# Reading a Nanobody Against a Helix-Turn-Helix Domain, Edit by Edit

The surface in question is a shallow patch on a helix-turn-helix domain protein from Alphaproteobacteria. Small, mostly greasy helix residues form its floor, a glycine- and proline-containing loop borders it, and a few charged residues are scattered around. Domains of this family commonly bind DNA. The binder is a nanobody, which reaches the patch with three loops, CDR1, CDR2 and CDR3. Structures and binding effects alike are computed here: plausible, perhaps, but not measured.

Target sequence: MGTPARHRVLPPPTARLLSRPEAAAYAGVSPTTFDRMMGDGFMPGPKKVYGRVLWDVRALDAAIDCLPGDGMSTEGVDTVSNDWD

Starting binder sequence: QVQLQQSGGGLVQAGGSLRLSCAASGRTSSILQIGWFRQAPGKEREFVGGIHLVEGTTTYADSVRGRFTISRDDAKATVYLQMNSLKPEDTAVYYCATSRYFRMVTSESDYDIWGQGTQVTVSS

Structure prediction before any mutation:
Amino acid sequence: MGTPARHRVLPPPTARLLSRPEAAAYAGVSPTTFDRMMGDGFMPGPKKVYGRVLWDVRALDAAIDCLPGDGMSTEGVDTVSNDWD
Amino acid sequence: QVQLQQSGGGLVQAGGSLRLSCAASGRTSSILQIGWFRQAPGKEREFVGGIHLVEGTTTYADSVRGRFTISRDDAKATVYLQMNSLKPEDTAVYYCATSRYFRMVTSESDYDIWGQGTQVTVSS
């Protein structure tokens, strides 16, 4: 996109399923930290899709919104993708 | 800041049915699961069942499996506990609650925000 970041471009399609490095980056953490968060019960586990191990973006969004801090939003930013939006 | 408002409950004959409601308000987008608990007089609070609002799965305690069903109305941000084939031992104060865990949890210590409770009394 050569246009200045005035955001005139429609949002690009976002993959609904992310690899482990992509899921970690999406959450803004290292893959190791992401694994710990899963082990602690605060991040979703992966799906197995055609032999691939992938994470659902909607599940990641929901989990991120509930991470410890104030219990609602880690940054006060993103709408959580659950059925009650 | 999430609030849970309960409704339903009351007196019902054994073998009857009753539906409890748990309406969420506030920042409902951060609710990952709703669990139902009950506390009979002189007993500890026990898990009845729960629903994971992102994955859509439900879990039930053995004592209510097959008789109780959890459902949701997303437009109203409300979860229901449908109780069928009620028995006198189901008499208790029923509570709904939420947890910050993504993993489905069944211990009351893992739930953070609680509704006010509603009495269910099953007459023999």

Both chains are numbered sequentially as shown, not by an antibody scheme. On the target, the helices supply M38, G39, D40, R58, A59, A62, A63, D65 and C66, and the loops supply G41 to P44, D56, L67 and P68.

In the starting binder, L32 (CDR1) rests against target A62 and C66, and V54 (CDR2) against A62. In CDR3, Y101 covers G41 and F42, while F102 reaches F42, M43, P44, A59 and A63. F102 and R103 each make a backbone-to-backbone hydrogen bond with target G41. This design is the first reference. Each round edits the current reference, and an edit set is carried forward only if it is predicted to bind better.

## Round 1: R27->A/L32->I/R103->H

Suppose R27->A/L32->I/R103->H were introduced into the binder. What would happen to its binding?

Result: It would probably weaken, by a large predicted margin, so the reference stays. The model no longer places the binder reliably, so no new contacts can be read. Before the edits, R27 only grazed target M72 and S73, L32 covered A62 and C66, and R103 lay against G41 and bonded to it through its backbone. The likelier losses are therefore at 32 and 103, though the trio cannot be separated.

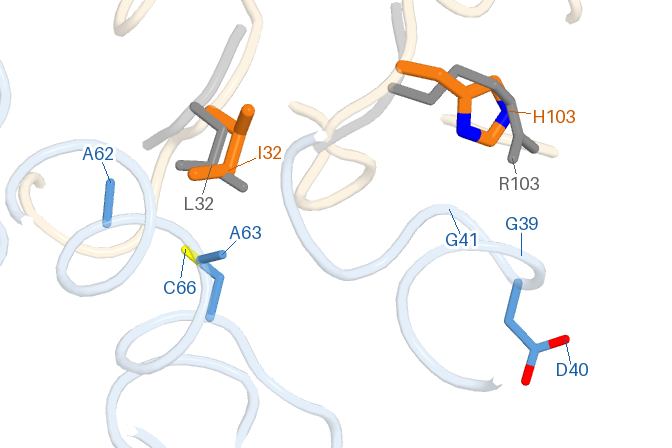
Close-up of R103->H and L32->I, the variant laid onto the earlier pose, with old side chains gray, new ones orange and target residues G39, D40, G41, A62, A63 and C66 blue. In every panel, a dashed line is a polar contact in that particular model; a bond that most other predictions lack is treated as absent in the text.

## Round 2: S30->L

Is S30->L an upgrade?

Result: Yes, a plain upgrade by prediction, and L30 joins the reference. This CDR1 residue sits beside the target's D65 and C66. The serine only skimmed C66, whereas the leucine lies against both residues. A larger, greasier side chain probably makes better use of the surface around C66. As the only edit, it owns the result.

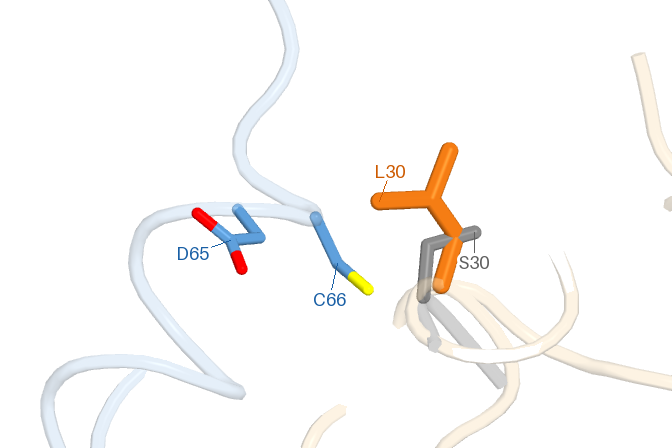
Close-up of S30->L, the old binder laid onto the new pose, with target residues D65 and C66.

## Round 3: V54->F/Y101->M/F102->W

If you can, please tell me: with the V54->F/Y101->M/F102->W variant, does the binder become less sticky toward the target?

Result: No, it is predicted to become stickier, a plain gain, and all three edits are carried forward. In CDR2, V54 met only target A59, while F54 spreads over R58, A59 and A62. In CDR3, M101 keeps its predecessor's contact with G41 and F42. W102 keeps the backbone bond to G41 and the contacts with M43, P44, A59 and A63, but gives up F42. Elsewhere, binder R100 now reaches C66, and the R103 side chain hydrogen-bonds to the backbone of G39. The broader reach of F54 may contribute, but the edits arrived together.

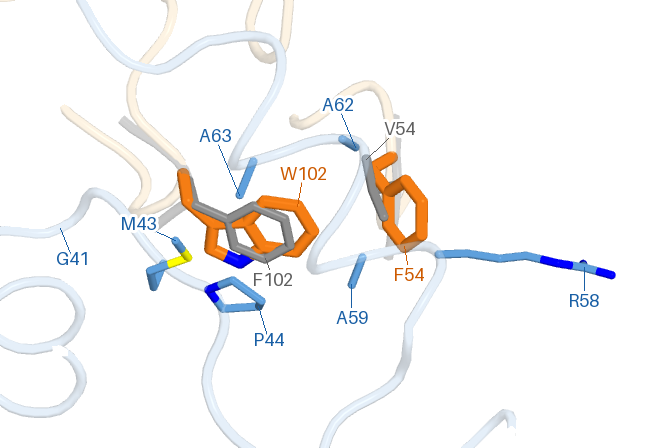
Close-up of F102->W and V54->F, with target residues G41, M43, P44, R58, A59, A62 and A63.

## Round 4: I31->P/L32->G/R103->L

What's the verdict on I31->P/L32->G/R103->L?

Result: Unfavourable, with much weaker predicted binding; the reference is kept. Again the model offers no placement worth trusting. In the reference, I31 merely skims target C66, L32 covers it, and R103 holds G39 and G41. Glycine has no side chain to replace leucine's, and leucine cannot form arginine's side-chain hydrogen bond, so both probably cost something. Their shares remain unknown.

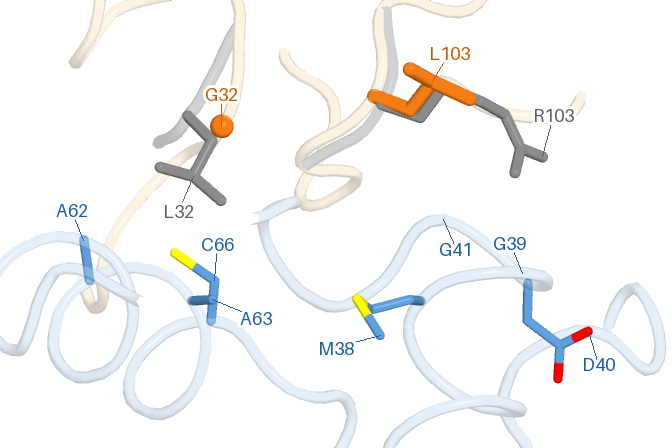
Close-up of R103->L and L32->G, the variant laid onto the earlier pose, with target residues M38, G39, D40, G41, A62, A63 and C66.

## Round 5: L30->F/L32->I/R103->K

I hope you don't mind my asking, but does L30->F/L32->I/R103->K reduce how well the binder holds onto the target?

Result: Yes, the hold is predicted to be greatly reduced, and the reference stands. The binder moves on the target. F30 and K103 are left without lasting contacts, and I32 merely skims G45 and P46 instead of covering C66. Unedited residues suffer too: F54 loses R58 and A59, and R100 loses C66. The displacement accounts for the lost contacts, but not for which edit caused it.

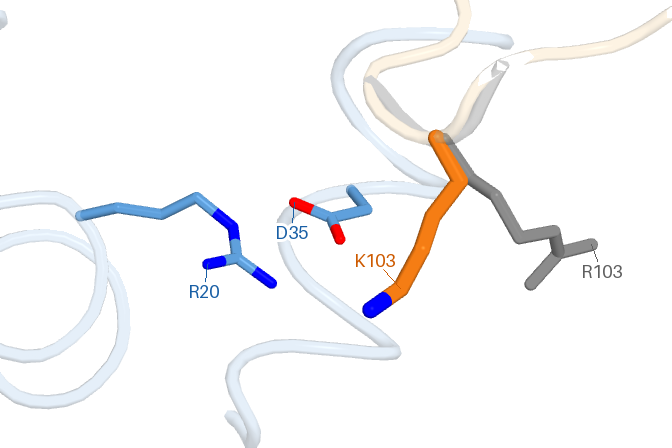
Close-up of R103->K, the old binder laid onto the new pose, with target residues R20 and D35.

## Round 6: L30->F/L32->A/R103->K

Suppose L30->F/L32->A/R103->K were introduced into the binder. What would happen to its binding?

Result: It would probably weaken, and the predicted drop is large; nothing is carried forward. Here much of the interface survives. F30 still lightly meets target D65 and C66, A32 still touches C66, and W102 even adds A62. K103 keeps its backbone bond to G41 but loses the side-chain bond to the backbone of G39. That loss, together with alanine's smaller size, may matter, though neither is isolated.

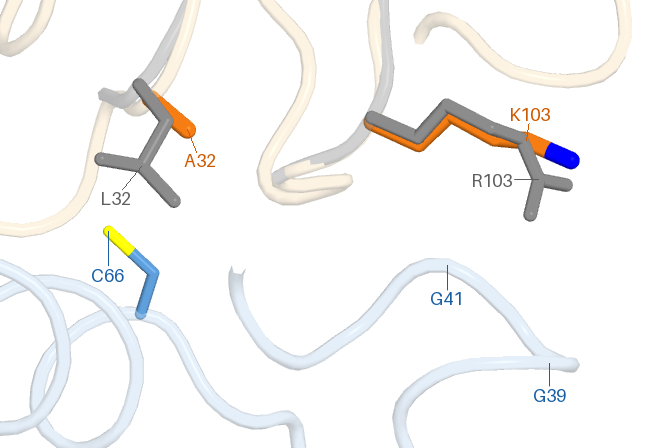
Close-up of R103->K and L32->A, the old binder laid onto the new pose, with target residues G39, G41 and C66.

## Round 7: R100->Y

Is R100->Y an upgrade?

Result: No, a downgrade, and a large one by prediction. The reference keeps R100. In CDR3, this arginine lies against target C66. The tyrosine finds no lasting partner, and the whole binder settles differently. Tyrosine lacks arginine's positive charge and long, flexible chain, which is a plausible reason for the loss. With only one edit made, the predicted penalty belongs to this position.

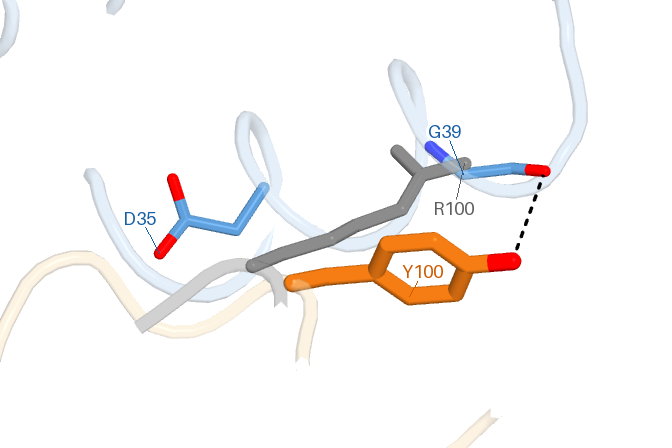
Close-up of R100->Y, the old binder laid onto the new pose, with target residues D35 and G39.

## Round 8: L32->I/F54->I/R103->S

If you can, please tell me: with the L32->I/F54->I/R103->S variant, does the binder become less sticky toward the target?

Result: Yes, far less sticky, the model expects, so the reference is unchanged. No dependable arrangement emerges. The edits alter three established contacts at once: L32 on target C66, F54 across R58, A59 and A62, and R103 at G39 and G41. Serine is much shorter than arginine and uncharged, so it probably cannot replace that last anchor. The result does not rank the three losses.

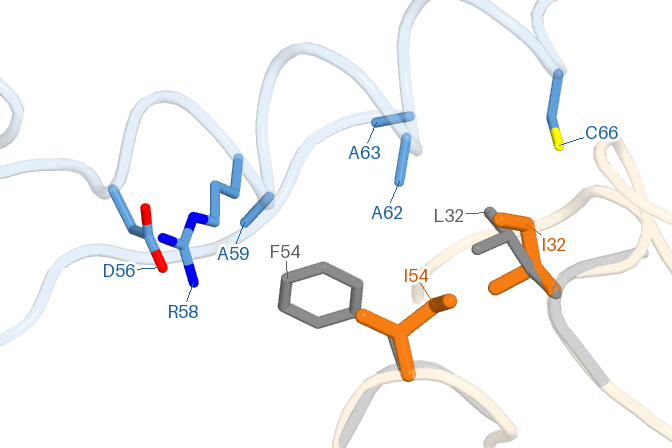
Close-up of F54->I and L32->I, the variant laid onto the earlier pose, with target residues D56, R58, A59, A62, A63 and C66.

## Round 9: L30->Y/L32->R/F54->Y

What's the verdict on L30->Y/L32->R/F54->Y?

Result: Unfavourable, with plainly weaker predicted binding; the reference remains. Yet the contacts look richer. R32 covers target A62 and C66, hydrogen-bonds to the backbone of A62 and forms a salt bridge with D85. Y54 keeps the contacts of F54 and adds hydrogen bonds to D56 and to the backbone of A59. Y30 still only skims D65 and C66. Elsewhere, R27 gains V77 and W102 gains A62, as the binder shifts. These contacts do not explain the drop, a reminder that more bonds need not mean a better prediction.

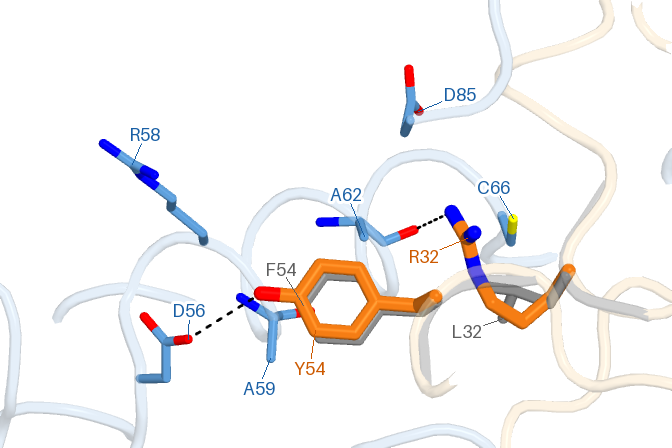
Close-up of F54->Y and L32->R, the old binder laid onto the new pose, with target residues D56, R58, A59, A62, C66 and D85.

## Round 10: W102->F

I hope you don't mind my asking, but does W102->F reduce how well the binder holds onto the target?

Result: No, the hold is predicted to be essentially unaffected. Without a gain, the reference keeps W102. Both side chains lie against target M43, P44, A59 and A63, and the backbone bond to G41 persists. The two are large and aromatic, so either probably suits this greasy stretch. Tested alone, this edit suggests that W102 was not the main source of the gain in round 3.

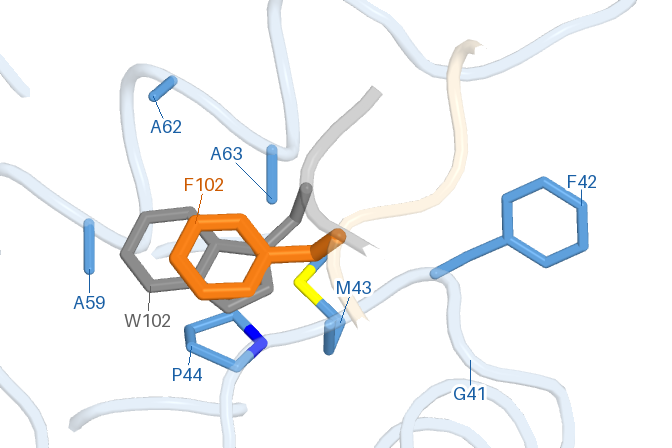
Close-up of W102->F, with target residues G41, F42, M43, P44, A59, A62 and A63.

## Round 11: L30->I/M101->F/R103->K

Suppose L30->I/M101->F/R103->K were introduced into the binder. What would happen to its binding?

Result: It would likely weaken, by a plain predicted margin, and the reference holds. I30 skims target D65 and C66 just as leucine did, and F101 still covers G41 and F42. The visible change is at 103, where lysine retains the backbone bond to G41 but not the side-chain bond to the backbone of G39. Positive charge alone may therefore be an incomplete substitute for arginine, although the other two edits could also contribute.

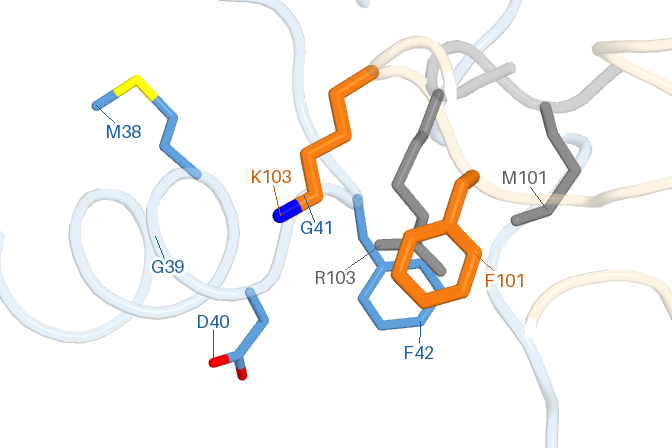
Close-up of R103->K and M101->F, with target residues M38, G39, D40, G41 and F42.

## Round 12: S29->N/L30->R/L53->M

Is S29->N/L30->R/L53->M an upgrade?

Result: Yes, a plain upgrade by prediction, and all three edits enter the reference. In CDR1, N29 lightly meets target D65 as well as C66, which S29 already skimmed. R30 trades leucine's light contact for a side-chain hydrogen bond to the backbone of D65. In CDR2, residue 53 has no lasting contact before or after. Arginine's positive charge probably also suits the neighbourhood of acidic D65, but the set does not isolate its contribution.

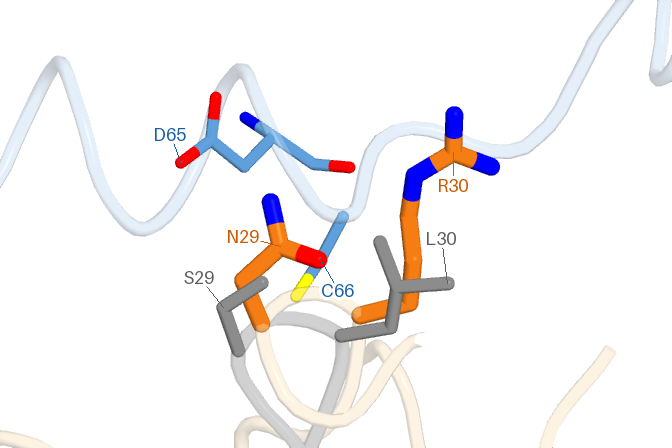
Close-up of L30->R and S29->N, with target residues D65 and C66.

## Round 13: N29->Q/L32->F/R103->W

If you can, please tell me: with the N29->Q/L32->F/R103->W variant, does the binder become less sticky toward the target?

Result: Yes, much less sticky in the prediction, so the reference is retained. The binder adopts another arrangement. F32 leaves target A62 and C66 for M38 and G45, W103 sits on D35 instead of holding G39 and G41, and Q29 grazes only N82. Phenylalanine's bulk may not fit where leucine sat, but the combined edits leave that uncertain.

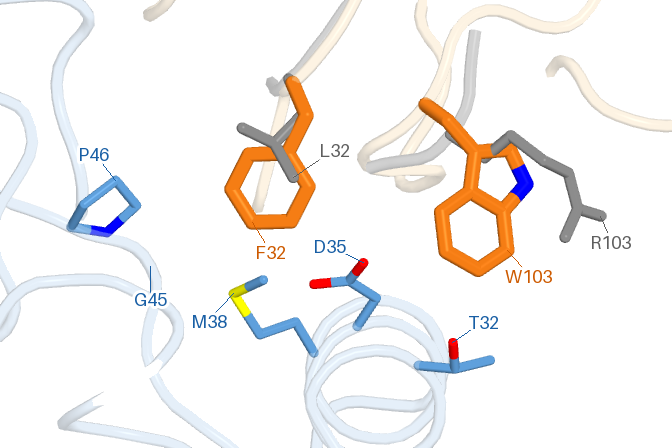
Close-up of R103->W and L32->F, the old binder laid onto the new pose, with target residues T32, D35, M38, G45 and P46.

## Round 14: N29->L/I31->N/R100->K

What's the verdict on N29->L/I31->N/R100->K?

Result: Unfavourable, with far weaker predicted binding; the reference is untouched. R100 in the reference lies against target C66 and hydrogen-bonds to the backbones of C66 and L67. K100 merely grazes C66. N31 gains A62 and C66, and W102 gains A62, but L32 loses A62 and L29 has no lasting contact. The missing arginine bonds are a likely part of the cost, in a binder that has also shifted.

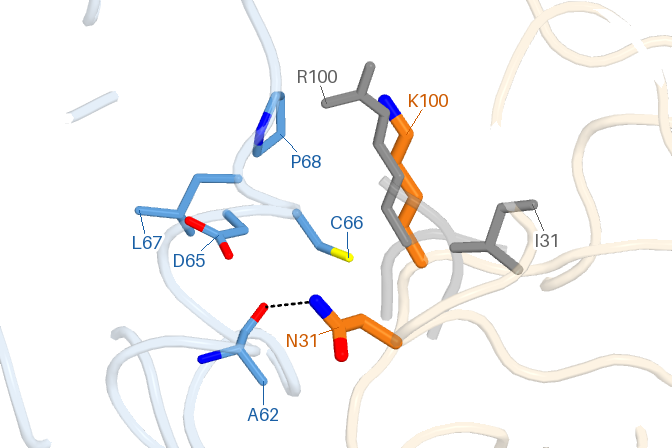
Close-up of R100->K and I31->N, with target residues A62, D65, C66, L67 and P68.

## Round 15: F54->Y/R100->E/R103->I

I hope you don't mind my asking, but does F54->Y/R100->E/R103->I reduce how well the binder holds onto the target?

Result: Yes, the hold is predicted to be severely reduced, and the reference persists. The new placement is too uncertain to interpret. What is at stake is clear: F54 on target R58, A59 and A62, R100 at C66 and L67, and R103 at G39 and G41. Glutamate reverses the charge at 100 and isoleucine removes it at 103, so losing both arginines probably hurts.

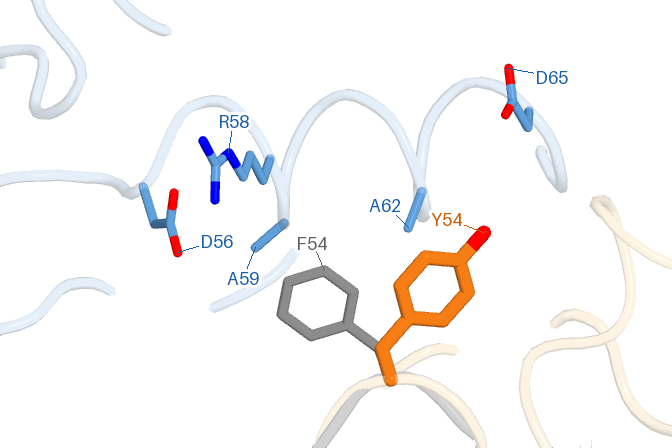
Close-up of F54->Y, the variant laid onto the earlier pose, with target residues D56, R58, A59, A62 and D65.

## Round 16: I31->V/R100->I/M101->H

Suppose I31->V/R100->I/M101->H were introduced into the binder. What would happen to its binding?

Result: It would probably weaken, with a large predicted loss, leaving the reference in place. The model cannot settle the complex. I31 only grazed target C66, whereas M101 covered G41 and F42, and R100 bonded to the backbones of C66 and L67. Isoleucine cannot make such side-chain hydrogen bonds, a likely contributor that the other edits keep from being proven.

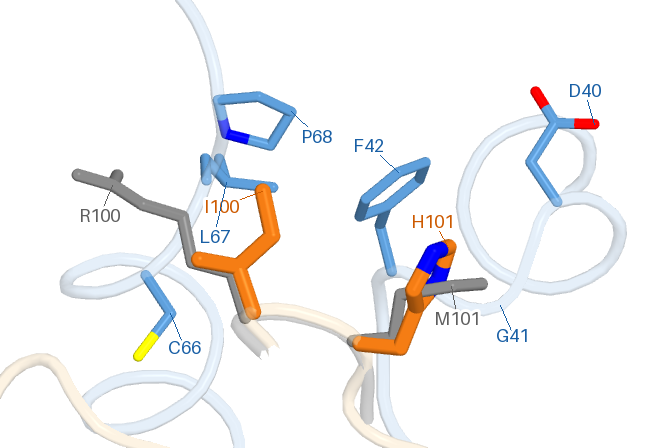
Close-up of R100->I and M101->H, the variant laid onto the earlier pose, with target residues D40, G41, F42, C66, L67 and P68.

## Round 17: F54->Q

Is F54->Q an upgrade?

Result: No, a downgrade, plain in size and predicted like the rest. F54 stays in the reference. The phenylalanine covers target R58, A59 and A62, while the glutamine keeps only A62. A polar, non-aromatic side chain is probably a poorer match for the alanines here. Because nothing else changed, this is direct computed support for F54 over Q54.

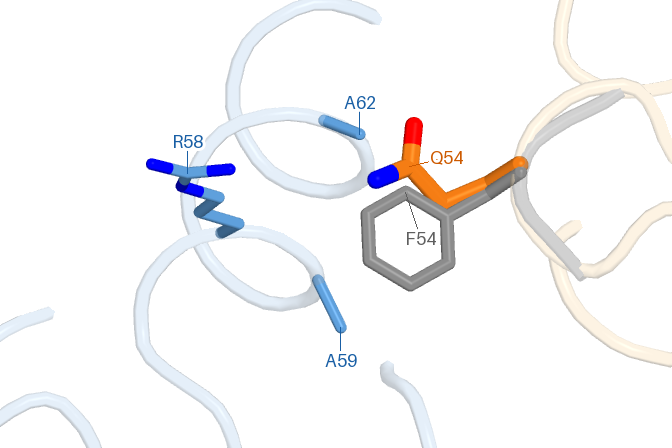
Close-up of F54->Q, the old binder laid onto the new pose, with target residues R58, A59 and A62.

## Round 18: R27->E/R30->E/L32->F

If you can, please tell me: with the R27->E/R30->E/L32->F variant, does the binder become less sticky toward the target?

Result: Yes, far less sticky, according to the prediction, and the reference survives. The binder lands elsewhere, with F32 on target M38 and G45 rather than A62 and C66. E30 loses the bond to the backbone of D65, and residue 27 has no lasting contact either way. Putting a negative charge near acidic D65 is probably unhelpful, but L32->F may share the blame.

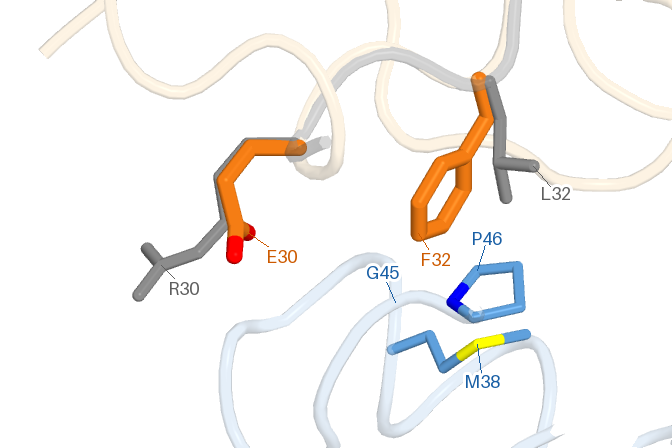
Close-up of L32->F and R30->E, the old binder laid onto the new pose, with target residues M38, G45 and P46.

## Round 19: N29->A/L32->I/M101->F

What's the verdict on N29->A/L32->I/M101->F?

Result: Unfavourable, with much weaker predicted binding, so the reference does not change. I32 still covers target A62 and C66, F101 still covers G41 and F42, and W102 gains A62. A29, however, loses its light touch on D65 and C66. More strikingly, the unedited R100 loses its bonds to the backbones of C66 and L67, and R103 loses its bond to that of G39. Those losses probably matter, but the contacts do not show which edit triggers them.

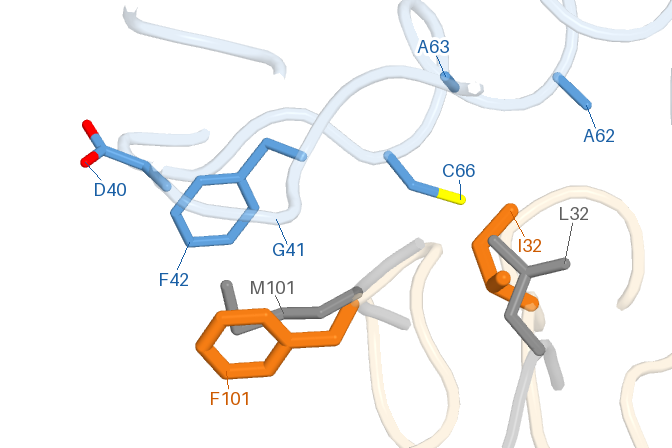
Close-up of M101->F and L32->I, with target residues D40, G41, F42, A62, A63 and C66.

## The Design That Remains

The best design is the reference set in round 12. It carries S29->N, S30->R, L53->M, V54->F, Y101->M and F102->W relative to the start, and its predicted binding is far better.

Final binder sequence: QVQLQQSGGGLVQAGGSLRLSCAASGRTNRILQIGWFRQAPGKEREFVGGIHMFEGTTTYADSVRGRFTISRDDAKATVYLQMNSLKPEDTAVYYCATSRMWRMVTSESDYDIWGQGTQVTVSS

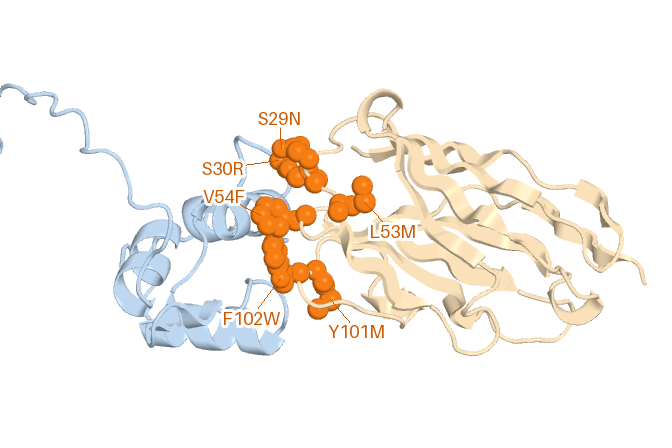
The whole final complex, with the target pale blue, the binder pale orange and the side chains that differ from the start shown as orange spheres.

## What This Target Wants from a Binder

The predictions favor two arginines in CDR3. R100 reaches the backbones of target C66 and L67, and its replacement by tyrosine alone is costly; lysine, glutamate and isoleucine also appear only in losing sets. R103 holds G39 and G41. Every replacement tried there loses, though always in company, and even lysine gives up the bond to G39.

Over the greasy floor, a large aromatic side chain is favored at 54, where it covers R58, A59 and A62. Glutamine is worse on its own, while isoleucine and tyrosine fall in mixed sets. At 102, tryptophan and phenylalanine are predicted to be interchangeable against M43, P44, A59 and A63. At 101, methionine covers G41 and F42 in the best design; phenylalanine and histidine occur only in losing combinations.

In CDR1, leucine at 32 is the safest choice beside A62 and C66. No substitute tried there succeeds, but none was tested alone. At 30, leucine beats serine outright, and arginine belongs to a later winning set, reaching the backbone of D65. Glutamate there is best avoided near that acidic residue, although its test was also mixed. Asparagine at 29 and methionine at 53 came with winning company, so their own value is unknown.

The broader lesson is to preserve the arginine anchors and the greasy contacts together, and to test edits singly where possible. New contacts alone are not a reliable sign of better predicted binding.